Minibinder design against a Breznakiellaceae thioredoxin-like protein

This site asks a binder to cover greasy side chains while accommodating the charges and backbone polar groups among them. The target, a thioredoxin-like fold domain-containing protein from Breznakiellaceae, presents a helix bearing I72, M75 and A76, a loop bearing D77 and L78, and a strand running from K87 to L91. All structures and binding effects here come from computation, not measurement.

Target sequence: MHSIEIYGYGDQEICSGCEGHCGDCAPGAKKATRLLVSEFESLISKTDFSGDVRFYEATEENLRRNEDVRKILTMADLAPAIVLDGKLLFLGGFSPEGLVEEVKKRI

Starting binder: SAAIERIIRRGGSWMRRKYERLRRRSEEELEEILEILENHRDYISPKFADDLIELLEELIREKRAAQ

Folding the sequences together gives this model.
Amino acid sequence: MHSIEIYGYGDQEICSGCEGHCGDCAPGAKKATRLLVSEFESLISKTDFSGDVRFYEATEENLRRNEDVRKILTMADLAPAIVLDGKLLFLGGFSPEGLVEEVKKRI
Amino acid sequence: SAAIERIIRRGGSWMRRKYERLRRRSEEELEEILEILENHRDYISPKFADDLIELLEELIREKRAAQ
Repeated sequence: MHSIEIYGYGDQEICSGCEGHCGDCAPGAKKATRLLVSEFESLISKTDFSGDVRFYEATEENLRRNEDVRKILTMADLAPAIVLDGKLLFLGGFSPEGLVEEVKKRI
Repeated sequence: SAAIERIIRRGGSWMRRKYERLRRRSEEELEEILEILENHRDYISPKFADDLIELLEELIREKRAAQ
């Protein structure tokens, strides 16, 4: 049973077609983080993944859950951050399909 | 610097935004961020970590040289 925690700002638009930090985003390719999280949840639910997926808005209360995440989000502006089983997996963005692939490689 | 410009060119506008944010941090803050990324480096997707680590190293070098 695994745990996926996603920390970020639900209304922040990030590039959906780039693995977190590709160049200029194509017109219309930006999506709100909460939409990308919803798409990821839909995709991972169709796999044999066994675990929990939680999105945490990057409030002070939620960031107390993980000090490393707090520092990288607040000091380096690297939201969203994706944590799999307590280990930092992705920073700065994700495509839903790419995140499913990387999660499956680690479990 | 030329090294920083090469890193930014590889990462496009996203990396330029990270550079602009990170250059404002103190040397001590940059070292904290670098340590976190290095501690997680074996698990973070290399595509996300390696360019940021390289940028942080160059920024720290610049801060030390300016003292």

Each round alters the reference, the best binder so far. Substitutions are always in the binder, and the residues they contact belong to the target.

1. R21V replaces a second-helix arginine that packs against target D77 and forms a salt bridge with it. The predicted change in binding is an increase, and the variant becomes the reference. Valine lies against A76 and D77. A compact nonpolar group may suit this spot, particularly as binder K18 already pairs with D77.

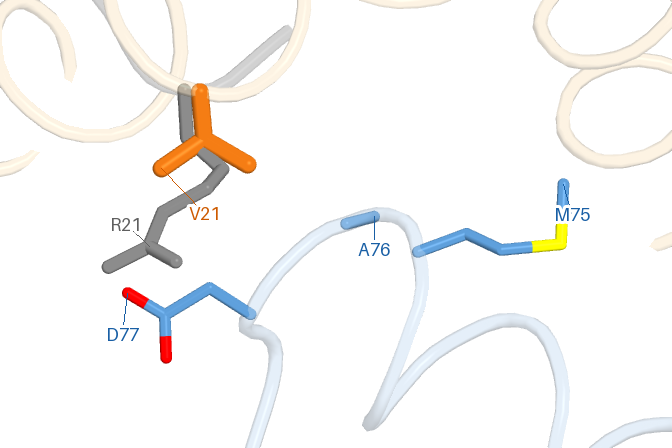
R21V beside target M75, A76 and D77, with the old side chain gray, the new one orange and target residues blue. These views use one predicted model apiece and draw its polar contacts as dashes; some don't hold up in repeat predictions, and the text doesn't count them.

2. I36Y and K47Y change a third-helix isoleucine touching target D68, K71 and I72, and a loop lysine with no steady contact. With both introduced, we see much looser predicted binding. The variant has no reliable docked position. Tyrosine may be too bulky against the target helix, but either substitution could be responsible.

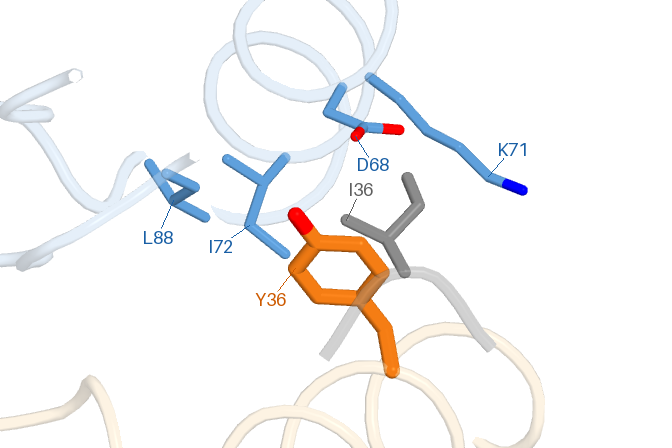
I36Y with target D68, K71, I72 and L88.

3. I36Y now accompanies S45V, at a loop serine that packs against target F90 and shares a backbone hydrogen bond with L89. The takeaway is that modelled binding deteriorates sharply. Again no convincing pose emerges. Suspicion falls on the shared I36Y, although a branched valine could also disturb the backbone pairing.

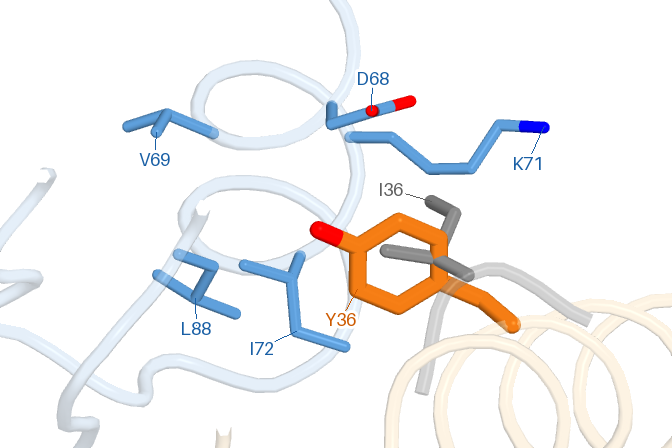
I36Y with target D68, V69, K71, I72 and L88.

4. I33A and I36M change both third-helix isoleucines, the first resting on target M75 and A76, the second on D68, K71 and I72. Compared with the reference, the pair is predicted to reduce affinity greatly. Its placement is too uncertain to assign contacts. Shrinking one side chain and making the other more flexible plausibly loosens a close hydrophobic fit.

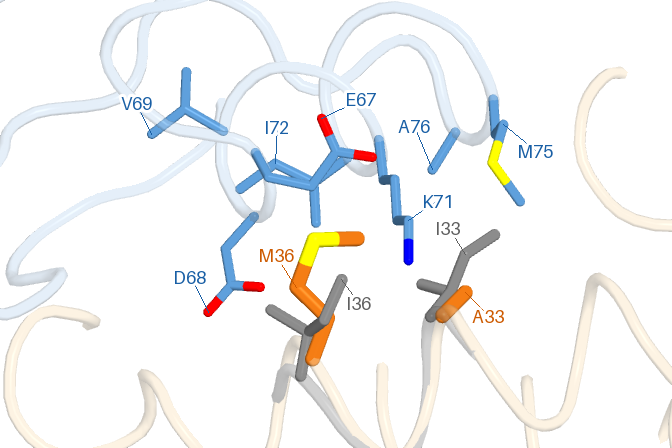
I36M and I33A, laid onto the earlier design's pose, with target residues including K71, I72, M75 and A76.

5. K18L replaces the second-helix lysine that binds target D77 through a salt bridge and a backbone hydrogen bond. Predicted affinity goes down steeply. Leucine packs against L78 but can make neither polar interaction, and binder I33, Y43 and L52 also lose contacts. The lysine probably anchors this helix.

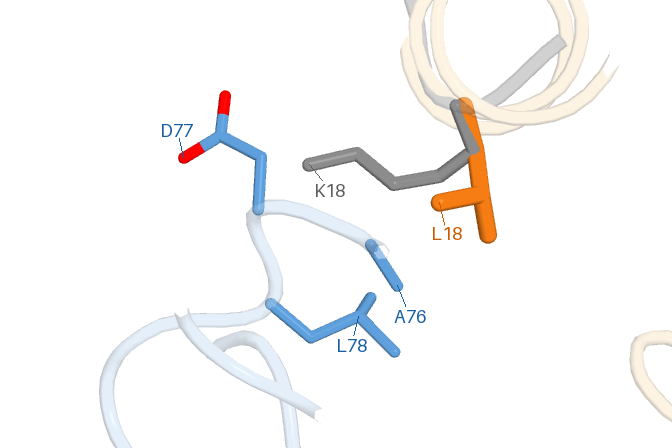
K18L with target A76, D77 and L78.

6. W14F and S45A change a second-helix tryptophan touching target H21 and L78, and the serine beside L89 and F90. My read of the prediction is a gain in affinity, and both enter the reference. Phenylalanine meets G20 and H21, while alanine keeps the serine's contacts and adds E102. Binder K18 regains packing against L78, though binder S13 loses its hydrogen bond to D24. Smaller side chains may seat better, but the credit cannot be divided.

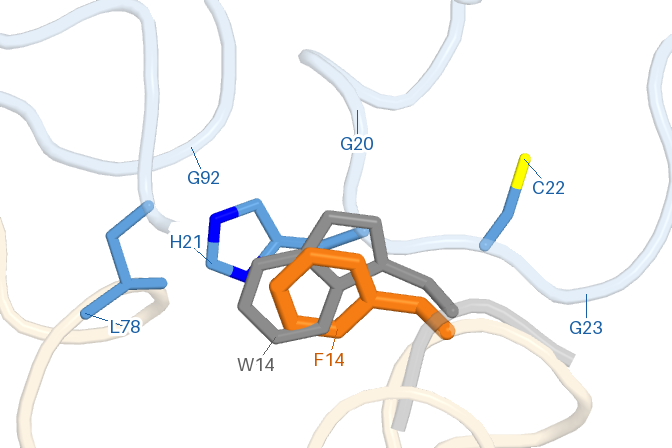
W14F with target G20, H21, C22, G23, L78 and G92.

7. E32Q and F48E replace a third-helix glutamate paired with target K71 and a fourth-helix phenylalanine touching E19, H21, F90 and L91. The computed change in binding is essentially none, so the reference stands. Glutamine only grazes K71 and M75, and the new glutamate packs against H21 alone. The restored bond from binder S13 to D24 may compensate, or the lost contacts may matter little.

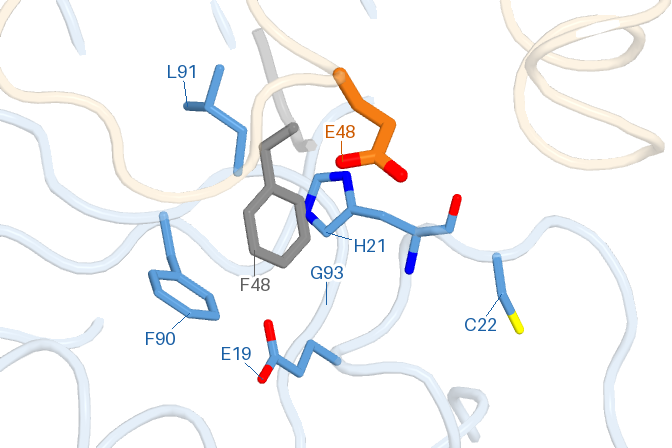
F48E with target E19, H21, C22, F90, L91 and G93.

8. I33W and K47Y change the isoleucine on target M75 and A76 and the loop lysine, which in this reference forms a salt bridge with E19. Introducing them gives far looser modelled binding. Tryptophan additionally reaches I72 and L78, and tyrosine lies against E19 and H21, but binder F14, V21 and L52 lose contacts. The large ring at 33 may wedge the surfaces apart, though the lost salt bridge could contribute.

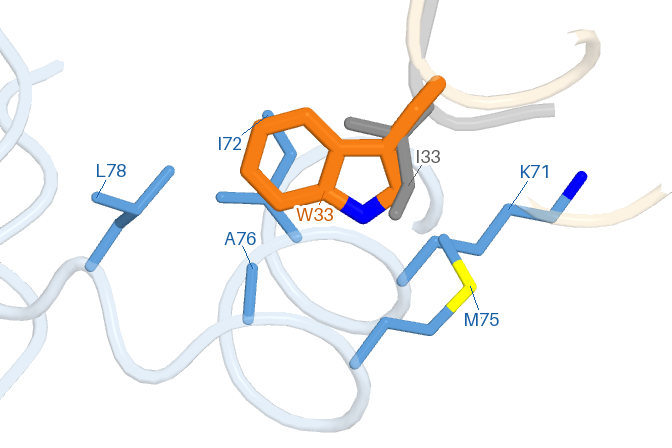
I33W with target K71, I72, M75, A76 and L78.

9. F14L replaces the ring lying against target G20 and H21. The takeaway is that predicted binding deteriorates. Leucine retains only G20, while binder S13 loses a hydrogen bond to the G23 backbone and binder A45 leaves E102. A flat aromatic face probably covers this glycine-rich loop better.

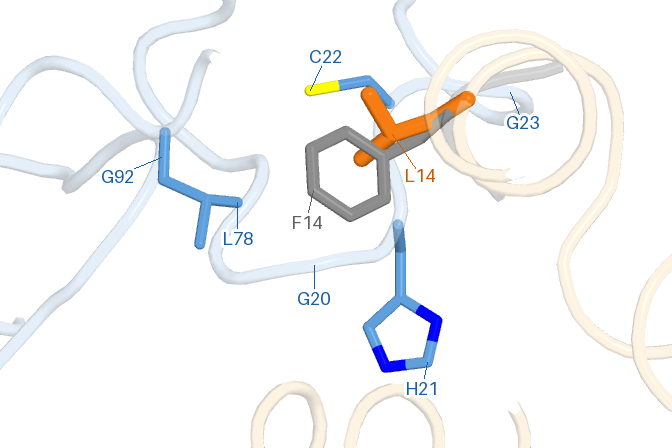
F14L with target G20, H21, C22, G23, L78 and G92.

10. I33Y and Y43H change the isoleucine on target M75 and A76, and a third-helix tyrosine that packs against L84, K87, L89 and R106 and bonds to R106 through its backbone. Relative to the reference, they are predicted to reduce affinity greatly. The new tyrosine touches I72, A76 and L78, while histidine keeps only K87 and the backbone bond. Binder K18 loses its salt bridge to D77, and binder V21 and L52 lose packing. The resemblance to round 8 suggests crowding at 33, without isolating it.

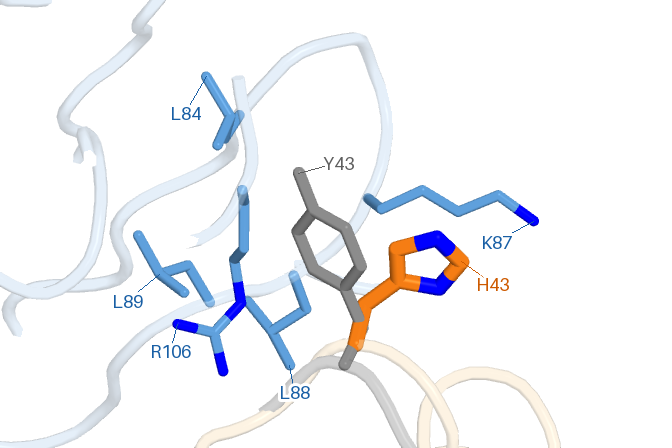
Y43H with target L84, K87, L88, L89 and R106.

11. Y43W enlarges the ring resting on target L84, K87, L89 and R106. Predicted affinity stays about the same, and the reference is unchanged. Tryptophan reproduces the tyrosine's contacts, backbone bond included, so the extra surface appears to add nothing.

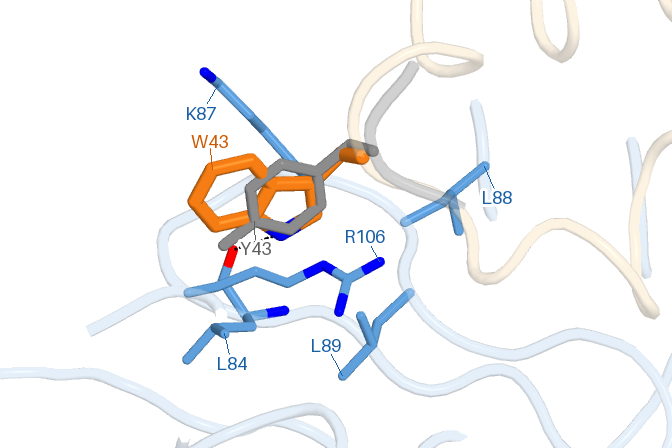
Y43W with target L84, K87, L88, L89 and R106.

12. Y43S and P46N replace that same tyrosine and a loop proline without a steady partner. I read the prediction as a gain in affinity, and both are carried forward. Serine keeps K87 and the R106 bond and adds a hydrogen bond to the L88 backbone. Asparagine packs against F90 and L91 and bonds to the L91 backbone, while binder I44 gains a backbone bond with L88. Closer pairing with the target strand likely outweighs the packing lost at binder positions 14, 43, 48 and 52.

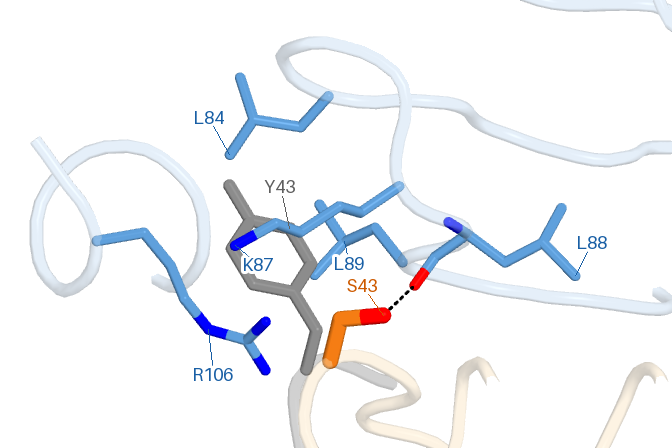
Y43S with target L84, K87, L88, L89 and R106.

13. N46R replaces the asparagine engaging target F90 and L91. The expected change in binding is a decrease. Arginine turns to E19, making a salt bridge and a hydrogen bond to its backbone, and binder F14, F48 and L52 regain packing. These gains apparently cannot make up for leaving the strand.

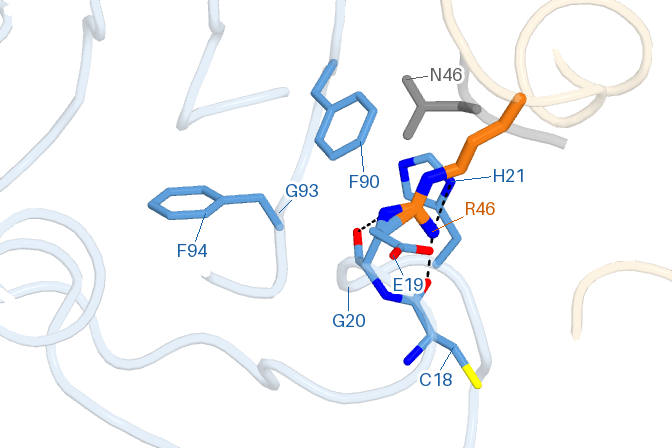
N46R with target residues including E19, G20, H21 and F90.

14. L22K and E32Q change a second-helix leucine on target A76 and the glutamate paired with K71. With these introduced, we see looser computed binding. Lysine still packs against A76 and bonds to its backbone, while glutamine bonds to K71 and touches M75. Binder K18 and V21 lose their hold on A76, and binder L37 leaves I72. Since round 7 tolerates E32Q, the added charge at 22 is the likelier cause.

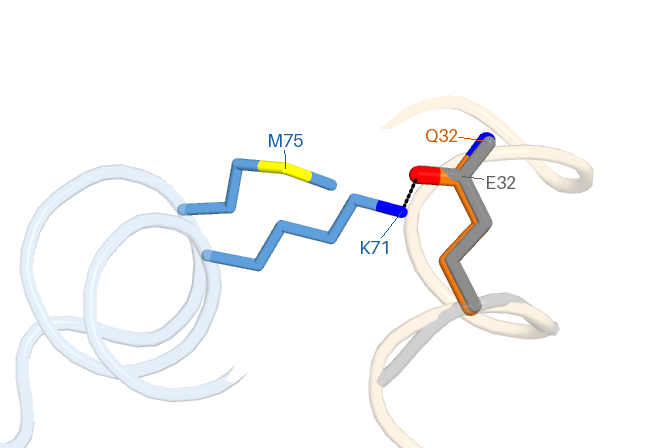
E32Q with target K71 and M75.

15. K47R replaces a lysine that now only brushes target G20. The takeaway is that modelled binding holds steady, so the lysine stays. Arginine is just as loosely engaged, near E19 and H21, as one might expect at the interface's edge.

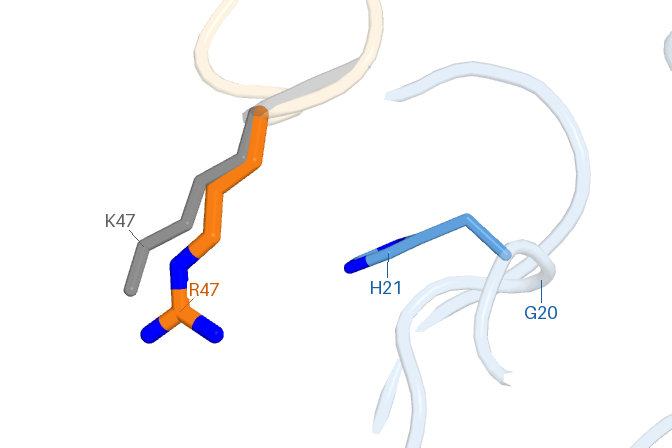
K47R with target G20 and H21.

16. I44V and N46I change the loop isoleucine that packs and pairs with target L88, and the asparagine on F90 and L91. Against the reference, they are predicted to reduce affinity. Valine preserves the L88 contacts, whereas the new isoleucine finds no lasting partner. Together with round 13, this points to the value of asparagine's hydrogen bond to the strand.

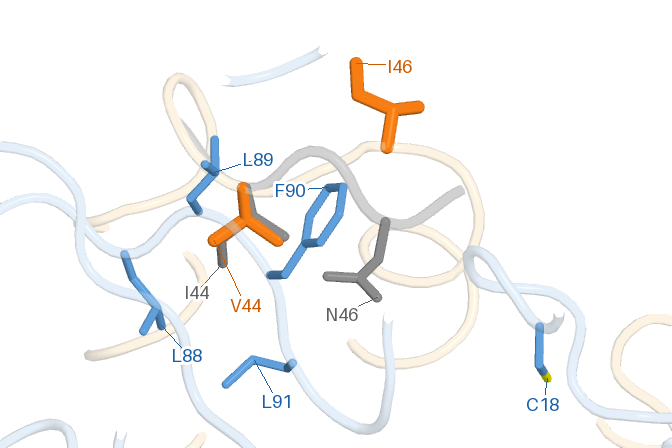
I44V and N46I with target C18, L88, L89, F90 and L91.

The best design is the round 12 variant, carrying W14F, R21V, Y43S, S45A and P46N. Its interface is confidently modelled, and it is predicted to bind far better than the starting design.

Final binder: SAAIERIIRRGGSFMRRKYEVLRRRSEEELEEILEILENHRDSIANKFADDLIELLEELIREKRAAQ

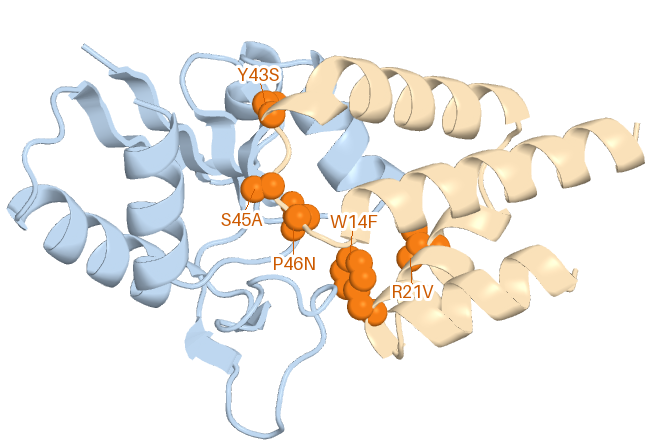
The final complex, with the target pale blue, the binder pale orange and side chains that differ from the start as orange spheres.

For this target, the predictions favor moderate hydrophobic side chains against its helix: binder I33 and I36 over target I72, M75 and A76, with binder V21 and L22 beside A76. They favor lysine at binder position 18 for target D77, and an aromatic ring at 14 for the glycine-rich loop. Along target L88 to L91, they favor binder S43, I44, A45 and N46, whose compact side chains leave room for hydrogen bonds to the strand's backbone. Binder positions 32 and 48, changed together, appear tolerant, and 47 accepts either basic residue.

The predictions disfavor leucine at binder position 14 or 18, and giving up asparagine at 46. Rings at 33 or 36 and a charge at 22 also look best avoided, although that evidence comes only from paired substitutions.